The target was the preprotein translocase subunit SecB from Flavonifractor plautii. SecB proteins are best known as chaperones that keep newly made proteins unfolded ahead of export.

Target sequence: MQSSAFQFKTPVMRKAVFQVNEGFQNEDGGIEMPASISTRRCVDDDASTAYVEIEVLVGEKTKKYPFYAAVSYGADFRWKPGTFDGERLERLLSQNAPALLLGYVRVAIATLTNFSPYPSYNLPFVDLTKEMQQNS

The starting design was a 64-residue minibinder: GPLYSVENPGLPLDDPDSPPPLTVTIIALSEAEAAEAEETARRLVADHDREVAEQRREKDEWQQ

Predicted structure:
Amino acid sequence: MQSSAFQFKTPVMRKAVFQVNEGFQNEDGGIEMPASISTRRCVDDDASTAYVEIEVLVGEKTKKYPFYAAVSYGADFRWKPGTFDGERLERLLSQNAPALLLGYVRVAIATLTNFSPYPSYNLPFVDLTKEMQQNS
Amino acid sequence: GPLYSVENPGLPLDDPDSPPPLTVTIIALSEAEAAEAEETARRLVADHDREVAEQRREKDEWQQ
């Protein structure tokens, strides 16, 4: 695929929330952090552009987990008309665009968790075809 | 509930032709964390400002 056929503008952070949970105690030597990913988009078929936004939540606001974090990034995307059929365009917007934004989210989450009394959290690699089976 | 909230001061991008302004909020749990949360908020605000400036310079140019 030619890189110029699917293009983007610089993503911009839309939300950053971080809360350290008082009372957390790590009694079992390790804890898996719950994480959820959601996306939304606004597609302009006539212009062959779309706005895509991702939101990632990590942890919960309870003492069961060390922290809660939420980060959102959004960007505009465009493609060359006629280059992609509808099925392929759907994969670009539901998978490739969120994957690009997720890279920005990972950096922001690591930054947010760097000042806490816990190690910085690095969002694990996510298979968007399996984790993002939600309509947005 | 939040014990401390830092919002992105002075960055409302009020332009009817652009997306609504974005507020960047870091909510620290306690006052002991407030100075570190403020530094982190400054870093994220600077990142956001750089992202917006880059997007504005792009105009009709797009990344691959």
């Amino acid at each position: 695929m030619q890189s110029s056929a699917f293009q983007f503008k610089t993503p911009v952070m839309r939300k950053a929330v971080f809360q350290v949970n008082e009372g957390f105690q790590n009694e079992d030597g390790g804890i898996e952090m719950p994480a959820s990913i959601s996306t939304r988009r606004c597609v302009d078929d006539d212009a062959s552009t779309a706005y895509v936004e991702i939101e990632v939540l990590v942890g919960e606001k309870t003492k069961k987990y060390p922290f809660y974090a939420a980060v959102s990034y959004g960007a505009d995307f465009r493609w060359k008309p006629g280059t992609f059929d509808g099925e392929r365009l759907e994969r670009l917007l539901s998978q490739n665009a969120p994957a690009l934004l997720l890279g920005y989210v990972r950096v922001a989450i690591a930054t947010l968790t760097n000042f806490s009394p816990y190690p910085s959290y690095n969002l694990p690699f996510v298979d968007l075809t399996k984790e993002m089976q939600q309509n947005s | 509930g939040p014990l401390y909230s830092v919002e992105n001061p002075g960055l409302p991008l009020d332009d009817p032709d652009s997306p609504p302004p974005l507020t960047v909020t870091i909510i620290a749990l306690s006052e002991a964390e407030a100075a570190e949360a403020e530094e982190t908020a400054r870093r994220l605000v600077a990142d956001h400002d750089r992202e917006v400036a880059e997007q504005r310079r792009e105009k009709d140019e797009w990344q691959q």

The site ran along the target's strand from V12 to V20, beside a hydrophobic helical surface formed by T111, L112 and F115. The binder paired its second strand with the target's strand, laid its helix alongside, and extended its tail toward the target's Q7 to T10 and D76 to R78.

Every structure and outcome here was computed, so "better" and "worse" reflect predictions and not measured affinities. Each variant was built on the best design so far, called the template. Substitutions always refer to the binder.

## Variant 1: L22K, L29E, W62F

With L22K, L29E and W62F, the binder was predicted to hold the target far less firmly, and it could not be placed reliably. In the template, loop residues L22 and L29 had rested against the target's M13 and R14, and V20 and E22, respectively. The tail's W62 had covered the target's Q7 to K9 and D76 to R78. Adding charges and shrinking the ring may each have cost nonpolar contact, but their effects could not be separated.

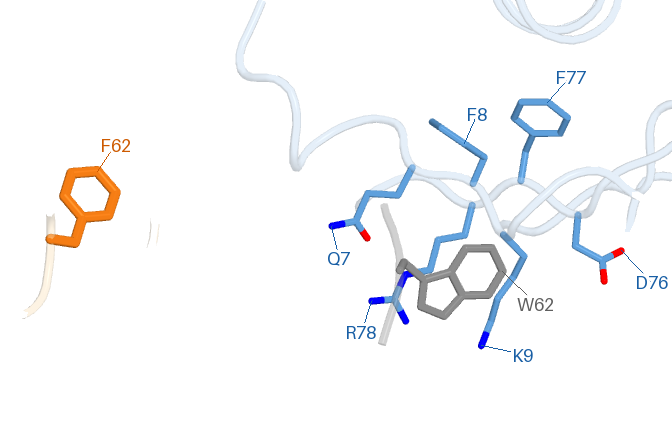
W62F overlaid on the earlier pose near the target's Q7 to K9 and D76 to R78, with the old side chain gray, the new one orange and target residues blue. These views use one predicted model apiece and draw its polar contacts as dashes; the text counts only contacts that most of the models share.

## Variant 2: A37P

After A37P, the complex was expected to form far less readily, and no dependable pose emerged. A37 had sat in the binder's helix against the target's F115. Proline cannot donate a helical backbone hydrogen bond, so it probably distorted the helix where it met the target.

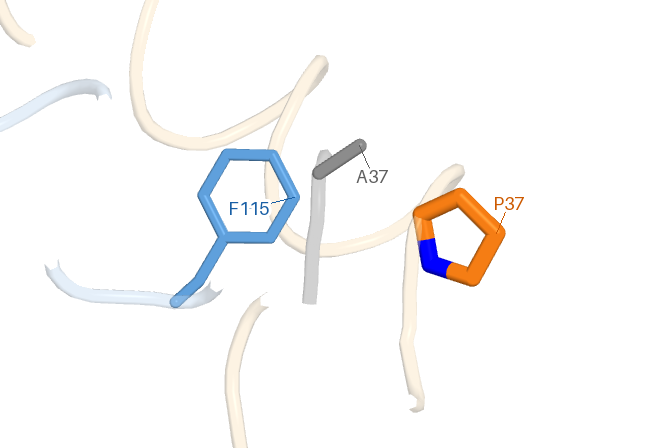
A37P overlaid on the earlier pose beside the target's F115.

## Variant 3: L44W

The modeled complex suggested that L44W tightened binding greatly. From the binder's helix, leucine had touched the target's M13, T111 and L112. Tryptophan kept these neighbors and also reached A16 and A108, so its broad ring probably filled the hydrophobic space between the target's strand and helix more fully.

Elsewhere, the binder's P20 gained a backbone hydrogen bond to the target's R14, while the binder's E51 lost its bonds to the target's M13 and Y73. This variant became the template.

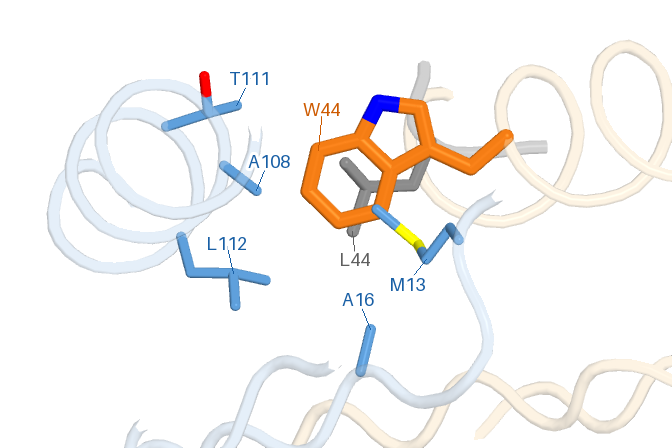
L44W among the target's M13, A16, A108, T111 and L112.

## Variant 4: E51S

E51S appeared unfavorable to predicted binding. The helix glutamate had leaned on the target's T10, whereas the shorter serine only grazed T10 and V12. The binder's D60 gained hydrogen bonds to the target's K9 and T10, but the bond from the binder's P20 disappeared. Lost reach at position 51 may explain the decline, and the template stayed.

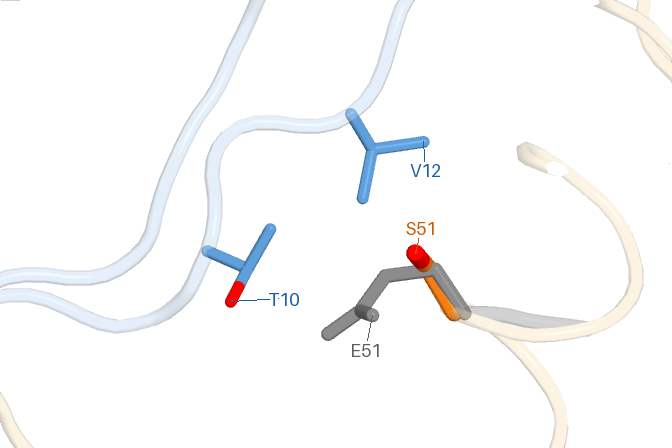
E51S near the target's T10 and V12.

## Variant 5: L29P, E39R, W44L

With L29P, E39R and W44L, the binder's modeled grip was much weaker. Leucine at 44 retained the target's M13 and L112 but gave up A16, A108 and T111. Proline at 29 kept the target's V20 and lost E22, while position 39 made no lasting contact either way. Given variant 3, removing the tryptophan was the likeliest cause.

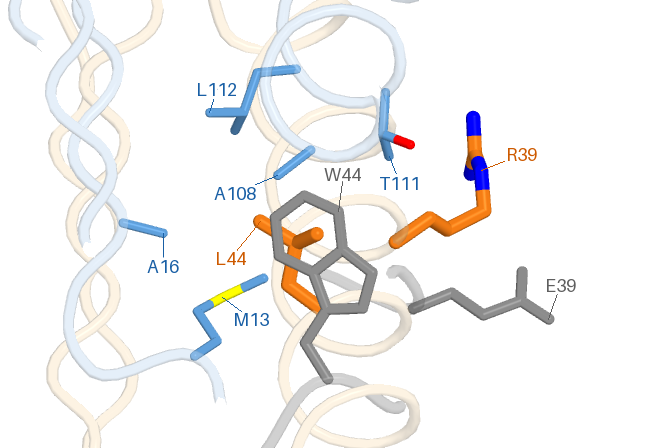
W44L and E39R, shown with the target's M13, A16, A108, T111 and L112.

## Variant 6: P9S, T23I, T25V, W44L

Once the binder carried P9S, T23I, T25V and W44L, its complex was predicted to form much less readily, and its position became uncertain. P9 had made no stable contact. On the pairing strand, T23 had brushed the target's K15 and A16, and T25 had made backbone hydrogen bonds with A16 and F18. Losing W44 was again a plausible cause, though the other substitutions could have contributed.

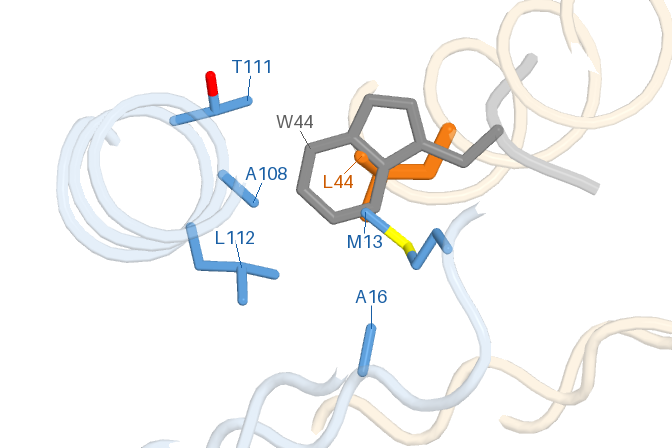
W44L with the target's M13, A16, A108, T111 and L112.

## Variant 7: V24I, W44V, Q63S

Modeling suggested that V24I, W44V and Q63S loosened binding sharply, leaving no trustworthy pose. The strand's V24 had touched the target's A16, and the tail's Q63 had hydrogen-bonded to the target's F8 and T10. Valine is even smaller than leucine and favors helices less, so it probably suited position 44 poorly, although it was not tested alone.

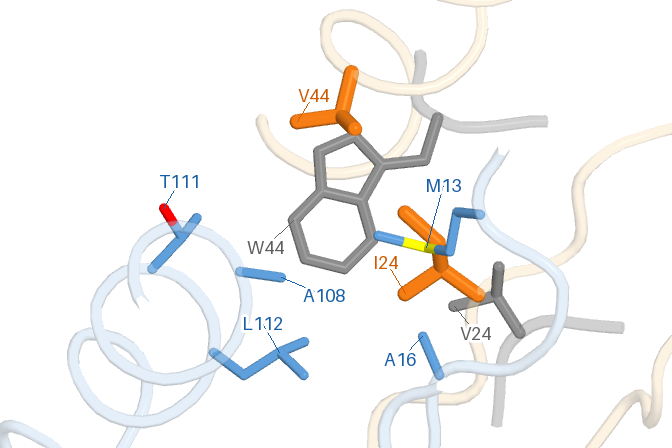
W44V and V24I near the target's M13, A16, A108, T111 and L112.

## Variant 8: L22Y, E33L, E58F

Together, L22Y, E33L and E58F seemed highly unfavorable to predicted binding, and the binder found no clear placement. L22 had lain along the target's M13 to K15. E33 had only skimmed the target's F115 to P117, and E58 its K9. Replacing these peripheral charges with greasy side chains might have been costly, as might the bulkier ring at 22, but the contacts did not settle it.

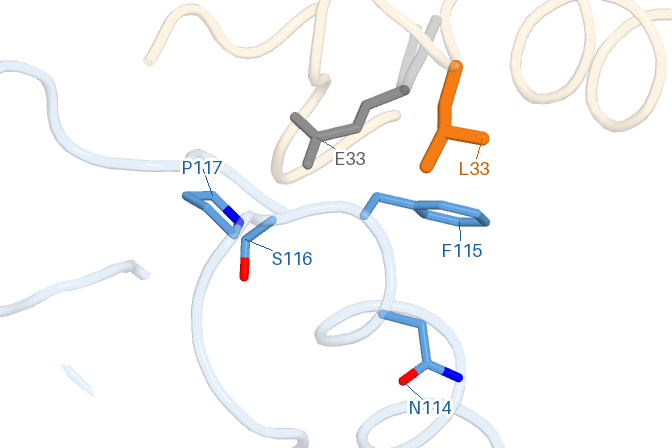
E33L overlaid on the earlier pose beside the target's N114 to P117.

## Variant 9: I26V, I27V, E61Q

With I26V, I27V and E61Q, the binder was expected to hold on far less firmly, and its pose was unresolved. I26 had nestled against the target's F18, L112 and F115. I27 had paired with the backbone of the target's F18 and V20 and touched Q19, while the tail's E61 had grazed K9. Trimming I26 may have left a gap in the hydrophobic cluster, though any of the substitutions could have mattered.

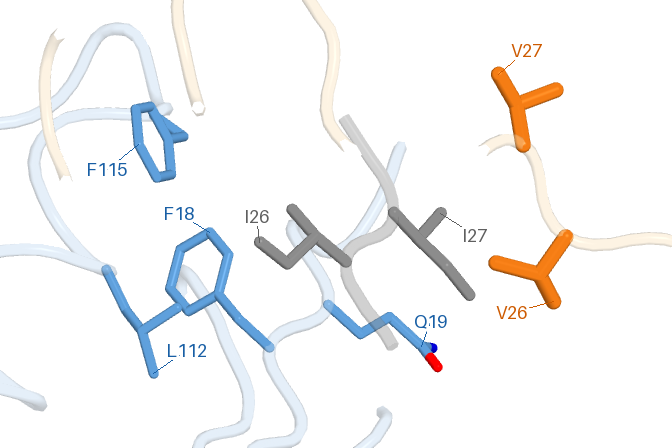
I26V and I27V overlaid on the earlier pose by the target's F18, Q19, L112 and F115.

## Variant 10: H48R

After H48R, the complex was predicted to form about as readily as before. Both histidine and arginine at this helix position rested on the target's V12, which the binder's V52 now touched too. Arginine's hydrocarbon stem could presumably stand in for the ring. The template was unchanged.

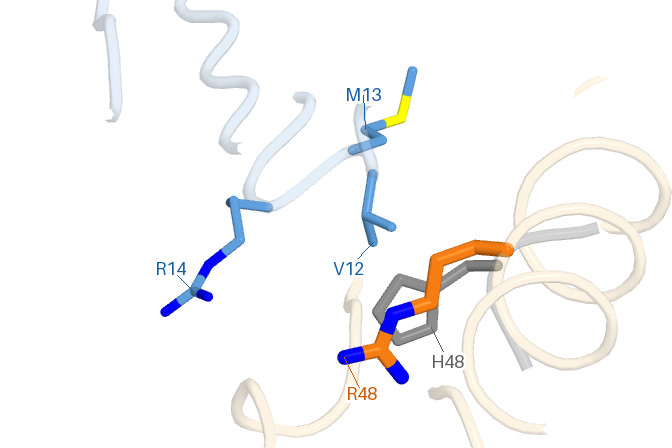
H48R beside the target's V12, M13 and R14.

## Variant 11: P20D, I26Y, E33Y, E61Q

The model indicated that P20D, I26Y, E33Y and E61Q loosened binding greatly, with no credible arrangement of the chains. The loop's P20 had made a backbone hydrogen bond to the target's R14, while E33 and E61 had only marginal contacts. Tyrosine at 26 may have been too large or polar for the space by the target's F18, L112 and F115, but it was not isolated.

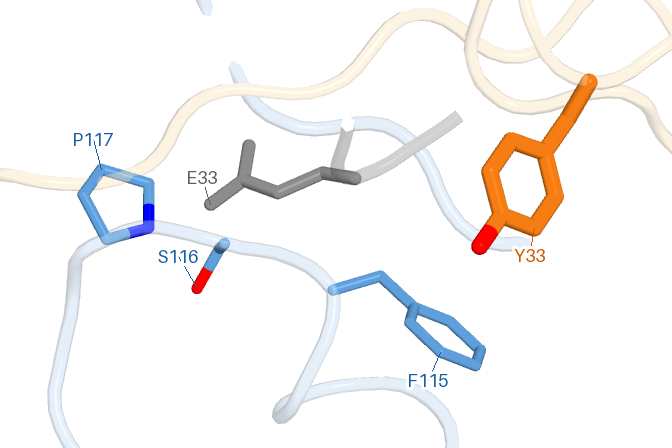
E33Y overlaid on the earlier pose near the target's F115, S116 and P117.

## Variant 12: I27D, H48R, K59P

I27D, H48R and K59P seemed favorable to predicted binding. Aspartate at 27 kept the backbone pairing with the target's F18 and the contact with Q19. It also lay against the target's V20, where a side-chain hydrogen bond to the backbone replaced the earlier backbone pairing. Proline at 59 preserved a backbone bond to the target's K9 and may have stiffened the tail, where E61 gained a bond to K9 as well.

R48 sat near the target's like-charged R14, and the binder's P20, L29 and T40 each lost contact with a target neighbor. Since H48R alone had been neutral, the gain more likely involved D27 or P59. All were carried into the new template.

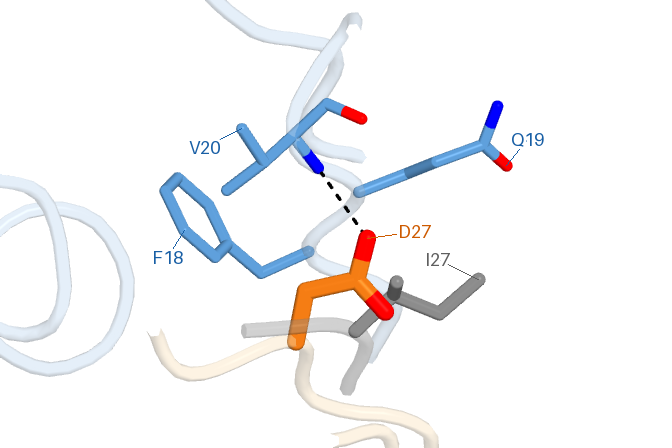
I27D beside the target's F18, Q19 and V20.

## Variant 13: N8V, T25V, E36R, T40V

With N8V, T25V, E36R and T40V, the binder held the target more firmly in the prediction. Valine at 25 kept the backbone bonds to the target's A16 and F18 and added contact with V17, a sensible fit for a nonpolar, strand-favoring residue. In the helix, position 36 still lay on the target's F115, and position 40 still only brushed T111 and F115. Position 8 made no lasting contact.

The V17 contact was the clearest difference, but it did not prove T25V responsible, and that substitution had also been part of the much poorer variant 6. The whole set went forward as the template.

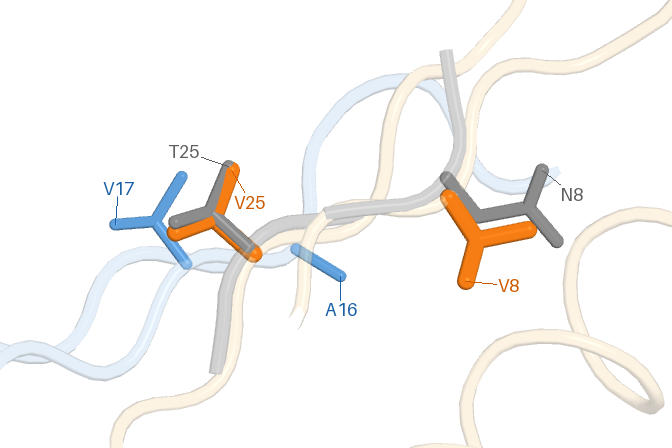
T25V and N8V, shown with the target's A16 and V17.

## Variant 14: D27S, V40Q, W62Q, Q64R

When the binder took on D27S, V40Q, W62Q and Q64R, the complex was expected to form less readily. Serine at 27 kept the hydrogen bonds but no longer pressed against the target's Q19 and V20, while glutamine at 40 made fuller contact with T111 and F115.

The larger change was in the tail. Q62 abandoned the surface that tryptophan had covered, R64 left the target's S3 and S4, and the unchanged Q63 lost the target's F8 and T10. This release probably drove the decline.

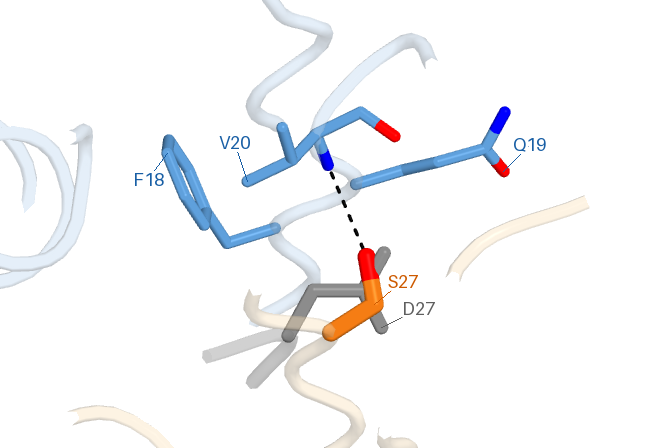
D27S beside the target's F18, Q19 and V20.

## Variant 15: E33K

The modeled complex suggested that E33K left binding essentially unchanged. Glutamate had skimmed the target's N114 and F115, and lysine did the same while also brushing S116. The binder's R48 gained contact and a hydrogen bond with the target's M13, to no clear benefit. Charge seemed to matter little at this edge of the helix, and the template stayed.

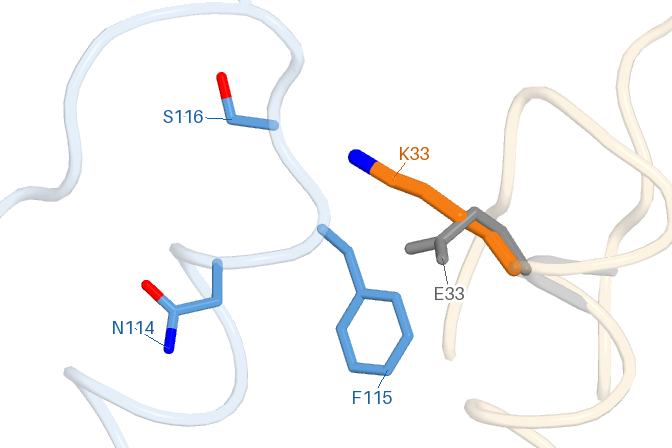
E33K near the target's N114, F115 and S116.

## Variant 16: L22I, I26L, R36S

L22I, I26L and R36S appeared unfavorable to computed binding. Isoleucine at 22 lost the target's K15, leucine at 26 lost L112, and serine at 36 was left just grazing F115. The binder's E51 gained contact with the target's V12, apparently too little to compensate. Leucine and isoleucine differ only in branching, so shape may have mattered here, along with length at 36.

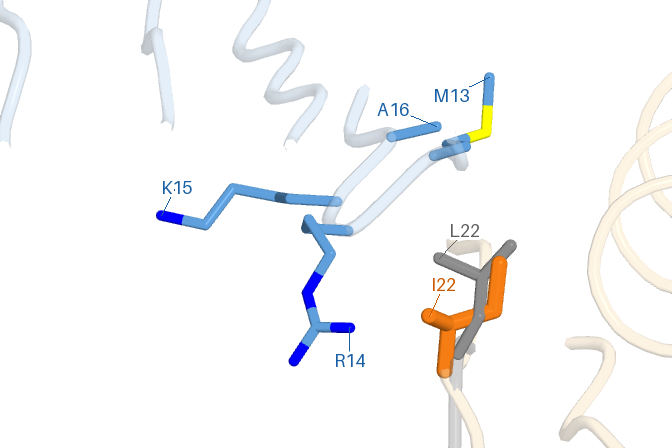
L22I alongside the target's M13 to A16.

## Variant 17: V25T, D27P, A28V, E51R

With V25T, D27P, A28V and E51R, the binder's predicted hold was far weaker, and it could not be positioned with confidence. V25 and D27 had tied the binder's strand to the target's A16 to V20, A28 had made no stable contact, and E51 had touched the target's T10. Proline lacks an amide hydrogen and fits strands poorly, making D27P a likely but unproven cause.

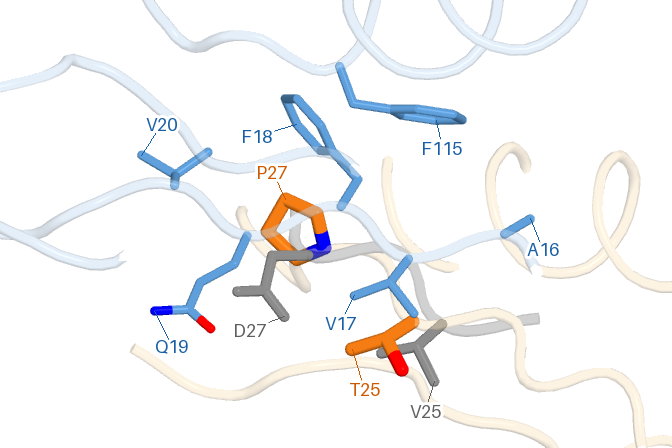
D27P and V25T with the target's A16 to V20 and F115.

## Variant 18: V25A, D27R, E51W, Q64K

After V25A, D27R, E51W and Q64K, the complex was predicted to form far less readily, and no reliable pose remained. Alanine offered less surface for the target's V17, and arginine was much longer than the aspartate that had bonded to V20. The contacts of E51 with the target's T10, and of Q64 with S3 and S4, were also at stake. No single cause could be picked out.

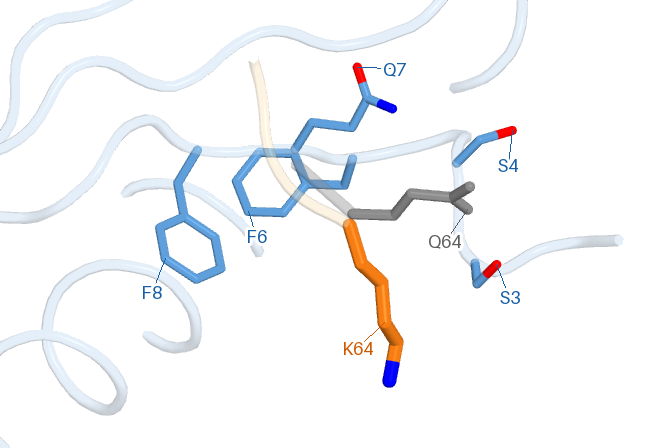
Q64K near the target's S3, S4, F6, Q7 and F8.

## Variant 19: E33S

Modeling suggested that E33S made little difference to binding. Serine still brushed the target's F115 but no longer reached N114. As with lysine, the side chain here seemed to contribute little, and the template was kept.

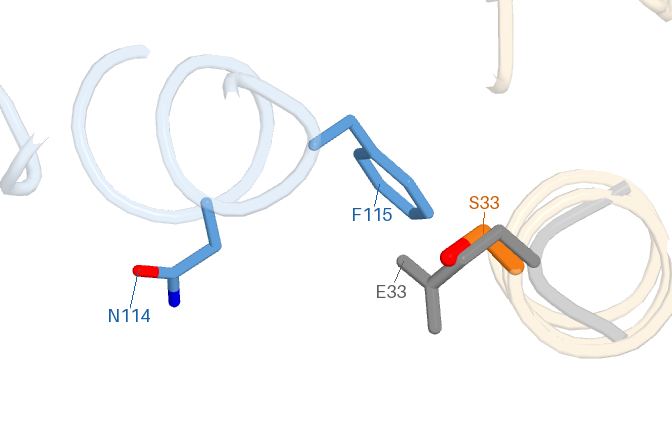
E33S near the target's N114 and F115.

## The resulting design

The best design was variant 13, which combined N8V, T25V, I27D, E36R, T40V, L44W, H48R and K59P. It was predicted to bind far better than the starting design, with a confidently modeled interface.

Final sequence: GPLYSVEVPGLPLDDPDSPPPLTVVIDALSEAEAARAEEVARRWVADRDREVAEQRREPDEWQQ

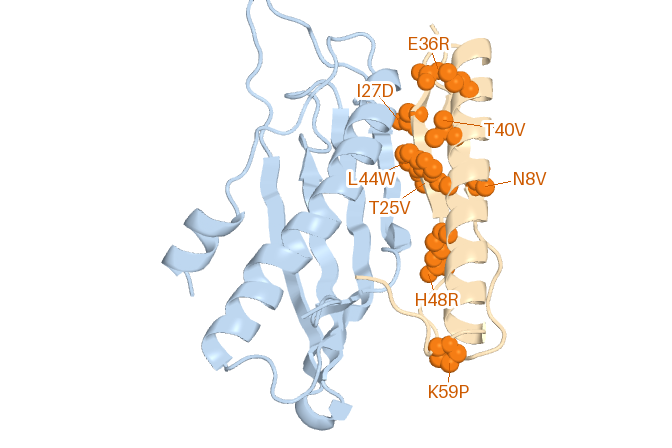
The final complex, with the target pale blue, the binder pale orange and side chains that differ from the start as orange spheres.

## What this target wants

The predictions most clearly favored tryptophan at binder position 44, spanning the target's M13, A16, A108, T111 and L112. They also favored an intact strand paired with the target's A16 to V20. In the best design, that strand had valine at 25 against V17, isoleucine at 26 against F18, L112 and F115, and aspartate at 27 bonding to V20. These preferences were less certain because the positions always changed alongside others.

Around this core, the better models kept the binder's L22 on the target's M13 to K15, and a long side chain at 36 and alanine at 37 against F115. Glutamate beat serine at 51, beside the target's T10. In the binder's tail, W62, Q63 and Q64 held the target's N-terminal segment, with the tryptophan also covering D76 to R78. Position 33 tolerated glutamate, lysine or serine, and position 48 histidine or arginine.

The predictions argued against shrinking position 44 or putting proline at 37 in the helix. More tentatively, they disfavored proline in the pairing strand, reshaping I26 and replacing W62.